# Mutating a minibinder against an anti-sigma factor antagonist

The target was an anti-sigma factor antagonist.

Target sequence: MALTIASREVDGVTVLDLNGRITLGEGSVQLREAVRDLISKGSKNILLNMGDVNYIDSSGLGELVSAFTTAKNQGASVKLLGLTKKVKDVLQLTKLYTVFDIYDDEASAIASYK

Starting binder sequence: SKERRIKLKKILKELVPETFDEKEAFILSVLIEMIVKLSEENKEFARERLKLLKKKEEKFERVVDELIEEIENQ

Computed backbone of the complex, before any changes:
């Protein structure tokens, strides 16, 4: 399995703990469906914990941007937590690093939704 | 859609991979994925990213113009 996603609630924020690879096929589809389901259920504060994401391809980056923009259009907010070096490098290469709200610390990320 | 993804990837292949290094090809692949995934809701976001790339280097002009045209033909 390329990606696993676990969900938890912290102070009104839904945290998705992502583990593995966000790539064309199953990983990209799992991310898209997880975020879409949260938004459809009315979740407004979505935090993607990416601390265990060790690889992302162009499809995964497209899904990440899609998650961000879809949430924004629906009055929700998607933020990122704990980028690995590889993921940070590709976000910087593609000039997408500044598009996202990125945190190194979960408590700080949770506080940002208030 | 699947058909749009195939068409857009064909545009990349026809505009000569030897013109673009691996980093540039990756950037273009991300823009294509964004066009496929955002076109229904956020065409403007993709268009603005393409304009930034076109402004930066002449060699991107032709591929960017093709990709912008695809956004407009939705």
């Amino acid at each position: 399995m390329a990606l696993t996603i676990a969900s938890r609630e912290v102070d009104g924020v839904t945290v998705l703990d992502l583990n593995g690879r966000i790539t064309l096929g199953e990983g990209s589809v799992q991310l898209r469906e997880a975020v879409r389901d949260l938004i459809s259920k009315g979740s407004k504060n979505i935090l993607l914990n990416m601390g265990d994401v060790n690889y992302i391809d162009s499809s995964g980056l497209g899904e990440l941007v899609s998650a961000f923009t879809t949430a924004k259009n629906q009055g929700a907010s998607v933020k990122l937590l704990g980028l690995t070096k590889k993921v940070k490098d590709v976000l910087q290469l593609t000039k997408l690093y500044t598009v996202f709200d990125i945190y190194d610390d979960e408590a700080s990320a949770i506080a940002s939704y208030k | 859609s699947k058909e749009r993804r195939i068409k857009l990837k064909k545009i990349l292949k026809e505009l000569v991979p030897e013109t673009f290094d691996e980093k540039e090809a990756f950037i273009l692949s991300v823009l294509i994925e964004m066009i496929v995934k955002l076109s229904e809701e956020n065409k403007e976001f993709a268009r603005e990213r393409l304009k930034l790339l076109k402004k930066k280097e002449e060699k991107f002009e032709r591929v960017v113009d093709e990709l912008i045209e695809e956004i407009e033909n939705q």

All structures and binding effects described here came from computational prediction, and none is an experimental result.

## 1. E33H, K37H and E41Q

The binder mutations E33H, K37H and E41Q were together predicted to be deleterious relative to the starting design, which remained the current lead. In binder helix 2, E33 had rested against target S58 and S59, while K37 formed a salt bridge with target E63. H33 hydrogen-bonded to E63 and the S59 backbone, and Q41, in the following loop, made a backbone hydrogen bond with target N73. However, the shorter, mostly neutral H37 lost the salt bridge, and binder I27 and V30 lost contact with target L93 and T94, respectively. These losses may have outweighed the new bonds.

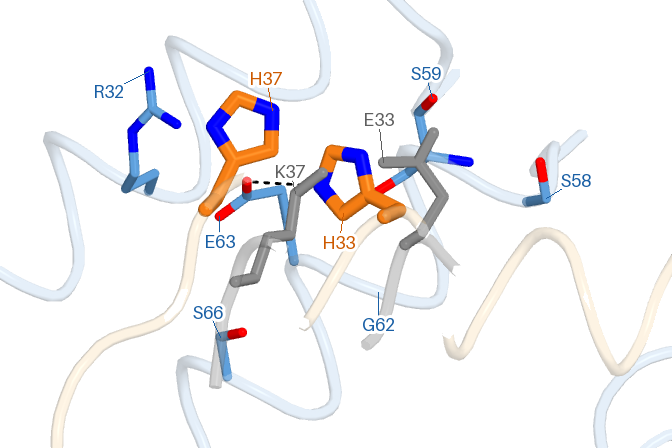
E33H and K37H near target S58, S59, G62 and E63, with old side chains in gray, new ones in orange and target residues in blue. Throughout, dashed lines are the polar contacts of just the one model drawn; a bond that most other predictions lack is treated as absent in the text.

## 2. L38N, N42S and F45V

Combining L38N, N42S and F45V was predicted to be deleterious. Binder loop residue L38 had touched target S66 and T69, whereas N38 found no stable partner. S42 hydrogen-bonded to T69, which N42 had simply lain against. In binder helix 3, F45 had covered target V65 and V99, but valine only grazed L96 and V99. Removing a large ring from this hydrophobic patch was a plausible cost.

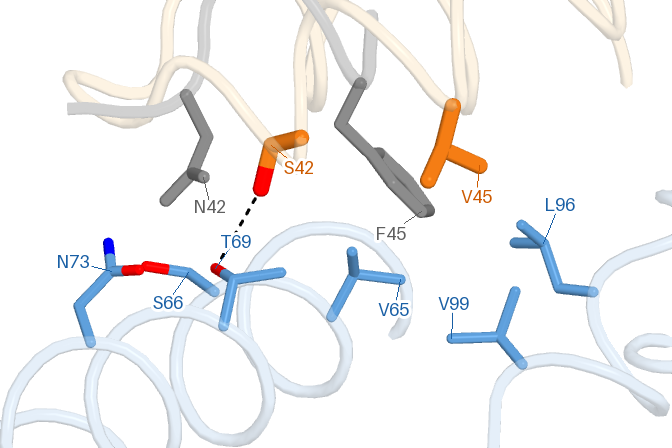
F45V and N42S beside target V65, T69, L96 and V99.

## 3. N42L and R49F

N42L with R49F was predicted to be strongly deleterious, and the complex could not be modelled reliably. Binder N42 had contacted target T69, and R49, in helix 3, had hydrogen-bonded to the backbone of target K95. Phenylalanine's side chain cannot donate that bond, and leucine removed a polar group from the loop. Either could have mattered.

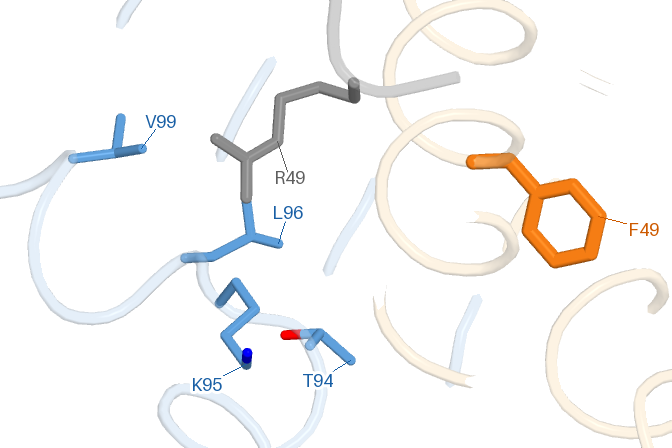
R49F overlaid on the earlier pose, near target T94, K95, L96 and V99.

## 4. E33K and L38Q

The pair E33K and L38Q was also predicted to be strongly deleterious, leaving the binder's placement uncertain. E33K reversed the charge next to target S58 and S59 and put another lysine a helical turn from binder K37. L38Q made the side chain facing target S66 and T69 polar. The effects could not be separated.

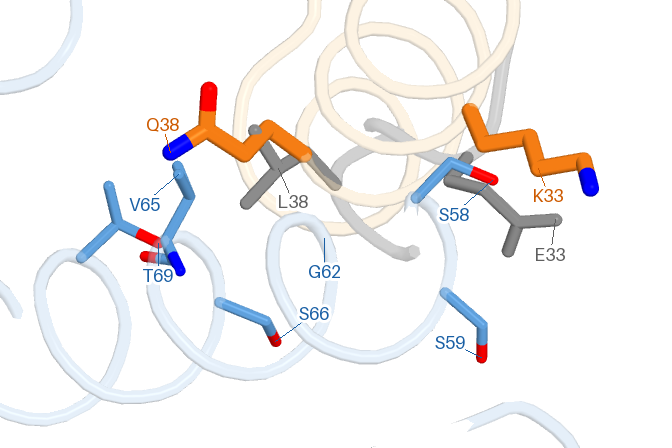
L38Q and E33K overlaid on the earlier pose, with target S58, S59, S66 and T69.

## 5. K23M and K56T

For K23M plus K56T, the predicted effect was strongly deleterious, with no dependable binding arrangement. Binder K23, in helix 2, had leaned on target L93, while K56, in helix 3, sat near the like-charged target K95. Methionine would ordinarily suit a leucine neighbour, and threonine should have relieved repulsion, so the earlier contacts did not explain this result.

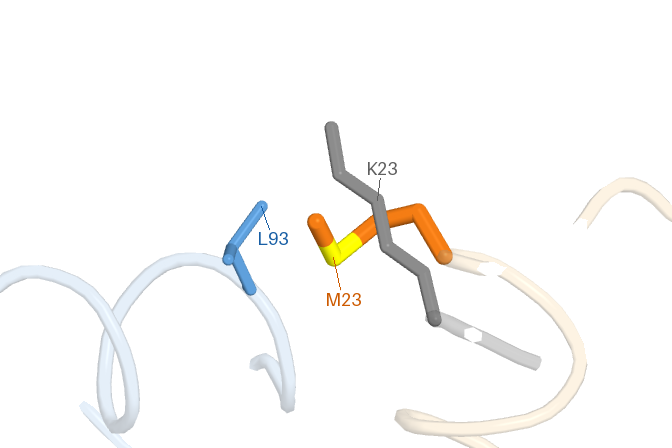
K23M next to target L93.

## 6. V30K and E41D

V30K and E41D were jointly predicted to be strongly deleterious, and no trustworthy complex emerged. Binder V30 had nestled against target S58, L61 and T94, where a long, charged lysine would probably be hard to accommodate. E41 had only brushed target N73, making its shortening the less obvious cause.

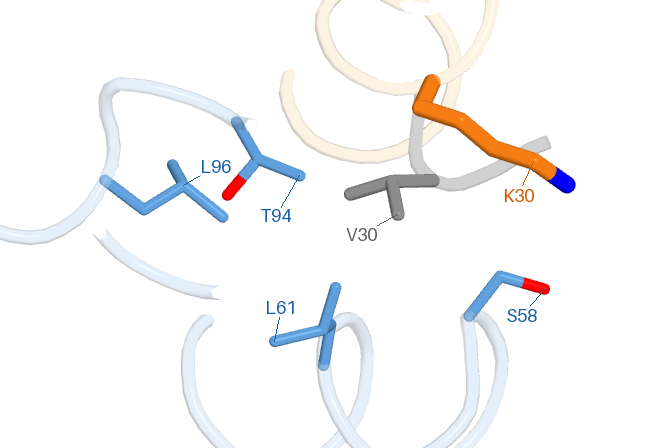
V30K among target S58, L61, T94 and L96.

## 7. L31M, K37R and R47K

The candidate carrying L31M, K37R and R47K was predicted to be beneficial and became the current lead. Binder R37 retained lysine's salt bridge to target E63 and its contact with G62, while adding a hydrogen bond to S59 and contact with S66. Arginine's broad guanidinium group can serve several polar partners at once, which made it the likeliest contributor, although it was not tested alone.

Binder M31 only just reached target T94, and position 47 stayed out of the interface. Elsewhere, binder R49 gained contact with target V99, E41 settled against target N73, and the like-charge pairing of K56 with target K95 eased. Binder L38 lost its target contacts, suggesting that they were dispensable.

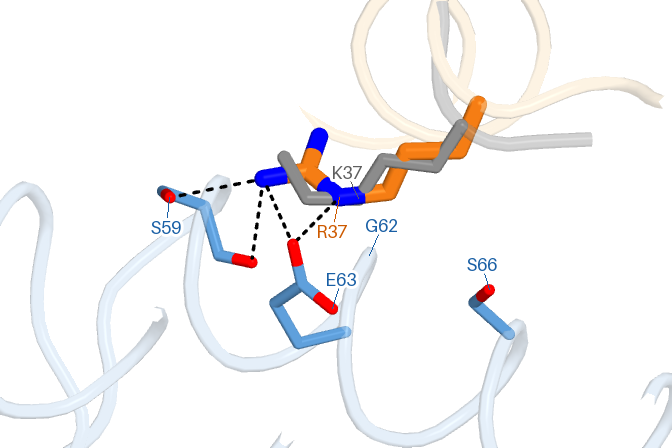
K37R with target S59, G62, E63 and S66.

## 8. R37A, F45W and K56R

Introducing R37A, F45W and K56R into the new lead was predicted to be strongly deleterious, and the binder had no well-defined position. Alanine could supply neither R37's salt bridge to target E63 nor its hydrogen bond to S59. Tryptophan may have been too bulky where F45 met target V65, T69 and V99, and R56 kept a positive charge by target K95.

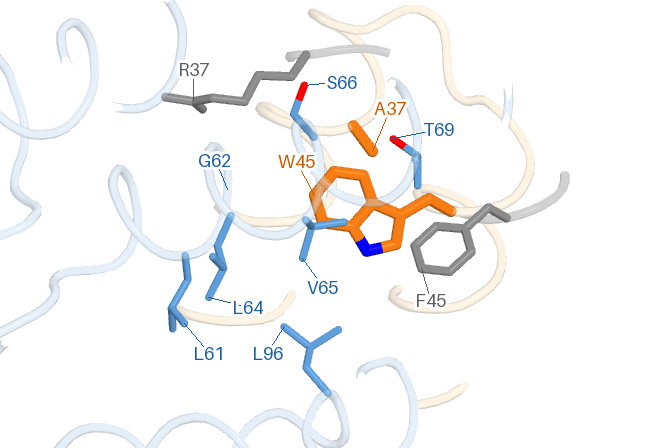
R37A and F45W overlaid on the earlier pose, near target G62, V65, S66 and T69.

## 9. S29Y and E41K

S29Y together with E41K was predicted to be strongly deleterious, yielding no reliable docking. Binder S29, in helix 2, had skimmed target S58, so tyrosine might have crowded that edge. E41K reversed the charge of the loop residue touching target N73. These modest contacts did not clearly account for so large an effect.

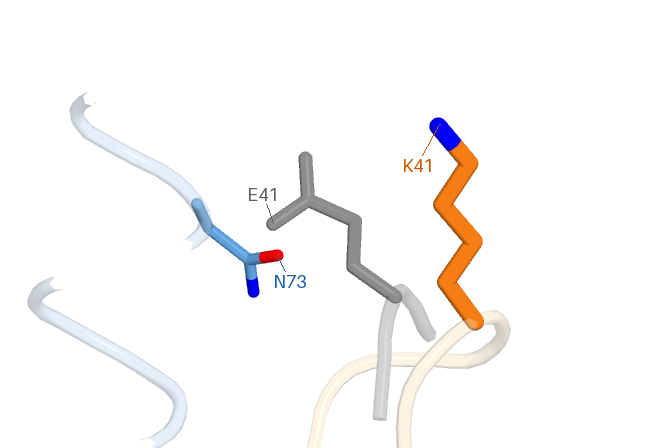
E41K beside target N73.

## 10. R37A and F45M

The prediction for R37A with F45M was strongly deleterious, again without a credible complex. As in candidate 8, binder position 37 lost the group that bonded to target S59 and E63. Methionine kept position 45 hydrophobic but replaced a rigid ring with a flexible chain. Since both R37A candidates also altered F45, neither position could be singled out.

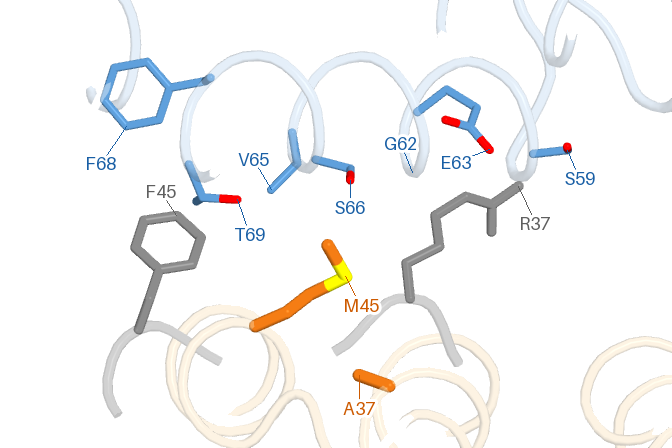
R37A and F45M overlaid on the earlier pose, with target S59, E63, V65 and T69.

## 11. V30T and K56E

V30T and K56E were predicted to be beneficial as a pair, and both were carried forward in the current lead. Binder K56 had lain against target K95, and E56 preserved that contact while adding a salt bridge. Complementary charge was the most evident explanation. T30, branched like valine and similar in size, still touched target L61 and T94, though no longer S58. Set beside V30K, this suggested that the site tolerated some polarity in a compact side chain.

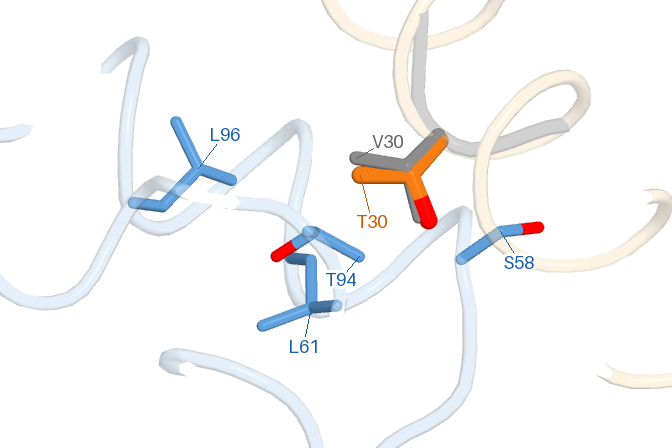
V30T near target S58, L61, T94 and L96.

## 12. F45Y and L52F

Adding F45Y and L52F was predicted to be strongly deleterious. Binder F45 had contacted target V65, T69 and V99, whereas Y45 met F68 and T69, leaving both valines. The extra hydroxyl may have displaced the ring from its hydrophobic seat. F52, replacing a helix 3 leucine with no lasting target contact, only grazed target K95. The salt bridge from binder E56 to K95 also disappeared, as did binder N42's packing against T69.

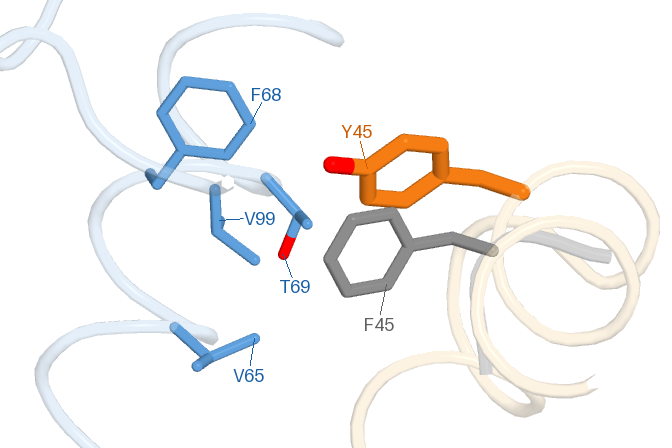
F45Y with target V65, F68, T69 and V99.

## 13. S29G and R49T

S29G combined with R49T was predicted to be strongly deleterious, and the binding geometry was unresolved. Binder R49 had hydrogen-bonded to the target K95 backbone and touched V99, a span that threonine was probably too short to cover. This was consistent with the R49F result. S29 had little contact with target S58 to lose, but glycine could have destabilized helix 2.

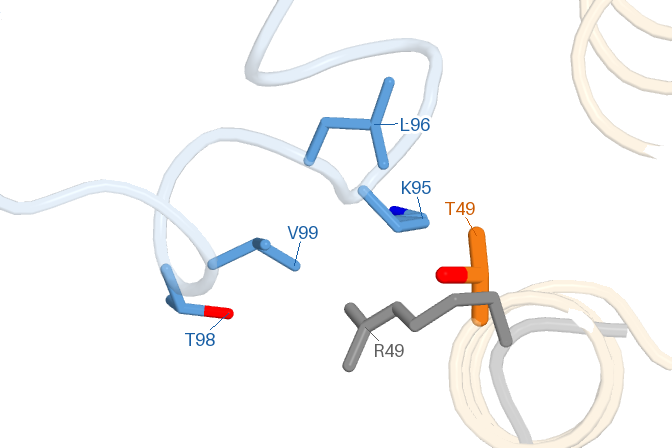
R49T near target K95, L96, T98 and V99.

## 14. F26M and F45L

Replacing two phenylalanines through F26M and F45L was predicted to be deleterious. Binder F26, in helix 2, had fitted against target D57, S58, L61, V90 and T94. M26 kept D57 and S58 and reached L93, but gave up the rest. L45 held only target V99, losing V65 and T69. A new hydrogen bond from binder R49 to target T98 did not compensate. Hydrophobicity alone seemed insufficient without the shape of the rings.

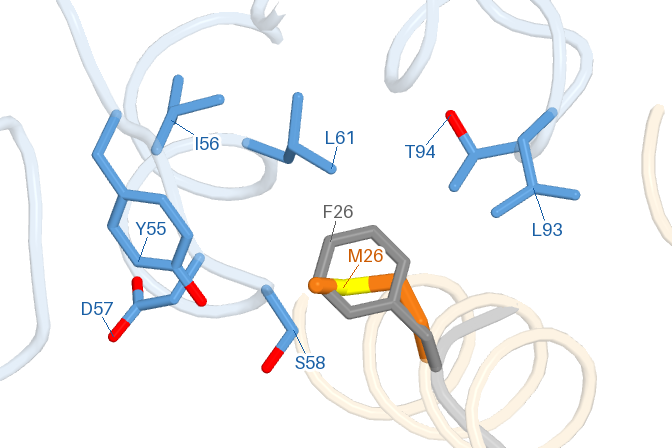
F26M among target D57, S58, L61, L93 and T94.

## 15. F26Y and F45R

With F26Y and F45R, the predicted outcome was strongly deleterious and no convincing interface formed. Tyrosine added a hydroxyl to the ring that had lain by target L61 and V90, while arginine brought a charge to the site facing target V65 and V99. Burying either group without a partner would be expected to weaken binding.

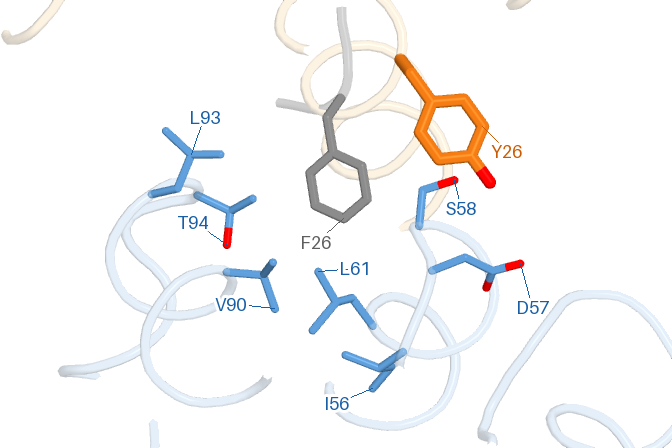
F26Y overlaid on the earlier pose, with target D57, S58, L61, V90 and T94.

## 16. F26Y and I27W

Pairing F26Y with I27W was likewise predicted to be strongly deleterious, with the binder's orientation undetermined. Binder I27 had sat against target L93 and T94, and tryptophan added considerable bulk directly beside the enlarged residue 26. Crowding was plausible, but F26Y was never tested alone.

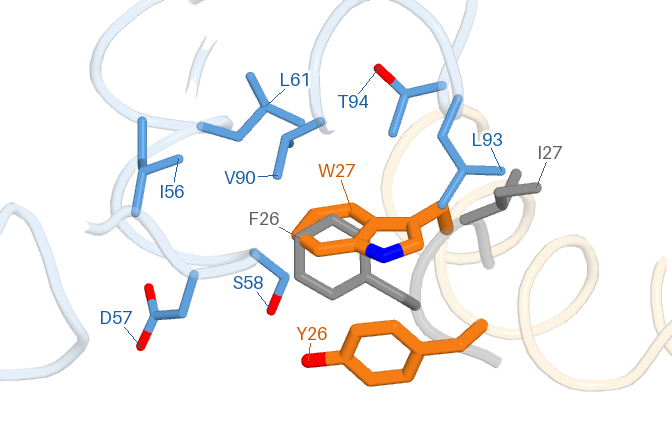
I27W and F26Y near target L61, V90, L93 and T94.

## 17. S29H, E33S and N42D

The combination of S29H, E33S and N42D was predicted to be strongly deleterious and gave no reliable structure for the complex. H29 added bulk near target S58, and S33 shortened the side chain that had reached S58 and S59. In the current lead, binder N42 hydrogen-bonded to target T69 and N73. Aspartate has a similar shape but lacks the amide's donor group, which may have disrupted those bonds.

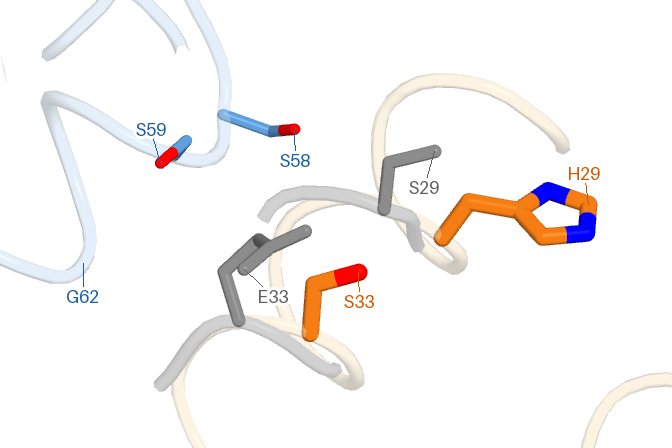
E33S and S29H beside target S58, S59 and G62.

## 18. R37I, S39K and E56R

Taken together, R37I, S39K and E56R were predicted to be strongly deleterious. Binder I37 still touched target G62 and E63 but lost the salt bridge to E63 and the hydrogen bond to S59. R56 exchanged the salt bridge with target K95 for a like-charge encounter. In the binder loop, K39 lost serine's faint contact with target N73. The broken charge pairs offered the clearest explanation.

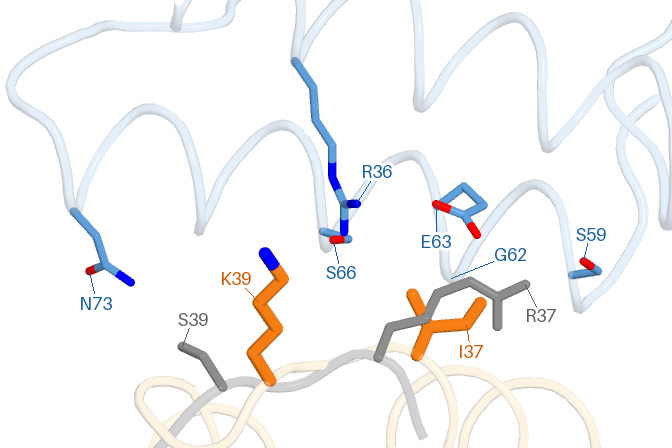
R37I and S39K with target S59, G62, E63 and N73.

## 19. S29D and R62K

S29D with R62K was predicted to be beneficial, making this candidate the current lead. Binder D29 only skimmed target S58, as serine had, and position 62, in binder helix 4, remained away from the target. Elsewhere, binder T30 regained contact with target S58 and R49 added a hydrogen bond to target T98, while N42 lost its hydrogen bond to target T69. The mutated residues' own contacts did not explain the gain, which may have been indirect.

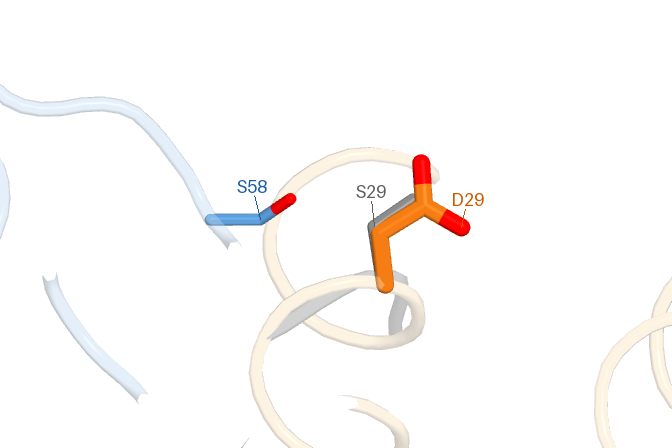
S29D next to target S58.

## The resulting design and what the target favors

Candidate 19 was the best design overall, carrying S29D, V30T, L31M, K37R, R47K, K56E and R62K. It was predicted to be a large improvement on the start, with a confidently modelled interface.

Final binder sequence: SKERRIKLKKILKELVPETFDEKEAFILDTMIEMIVRLSEENKEFAKERLKLLKKEEEKFEKVVDELIEEIENQ

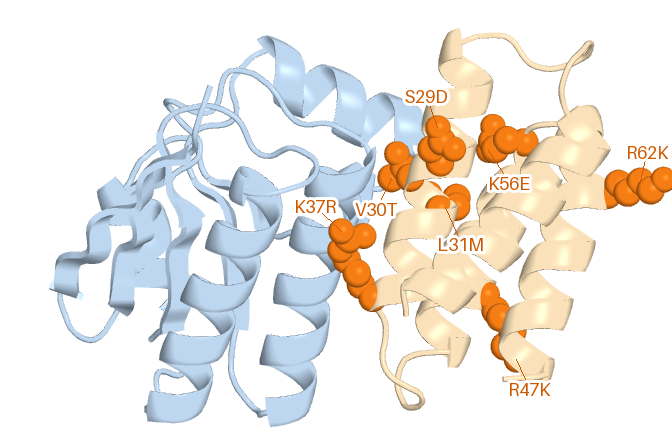
The whole final complex, with the target in pale blue, the binder in pale orange and side chains that differ from the start as orange spheres.

Every candidate combined mutations, so preferences at single positions remained inferences. The predictions favored phenylalanine at binder position 26, against target L61, V90 and T94, and at 45, against target V65, T69 and V99. Around F26, they favored compact threonine or valine at 30 and the retention of K23 and I27 by target L93. Binder M34, never mutated, also touched target V65.

On the polar side, the predictions favored binder R37 for target E63 and S59, E56 for target K95, and R49 for the K95 backbone and T98. They also favored keeping binder E33 by target S58 and S59, and the polar loop residues S39, E41 and N42, which hydrogen-bonded to target N73.

The changes to avoid, by these predictions, were replacing either phenylalanine, even with tyrosine, adding bulk at binder positions 27, 29 or 30, removing the long cationic side chains at 37 and 49, and placing a positive charge opposite target K95.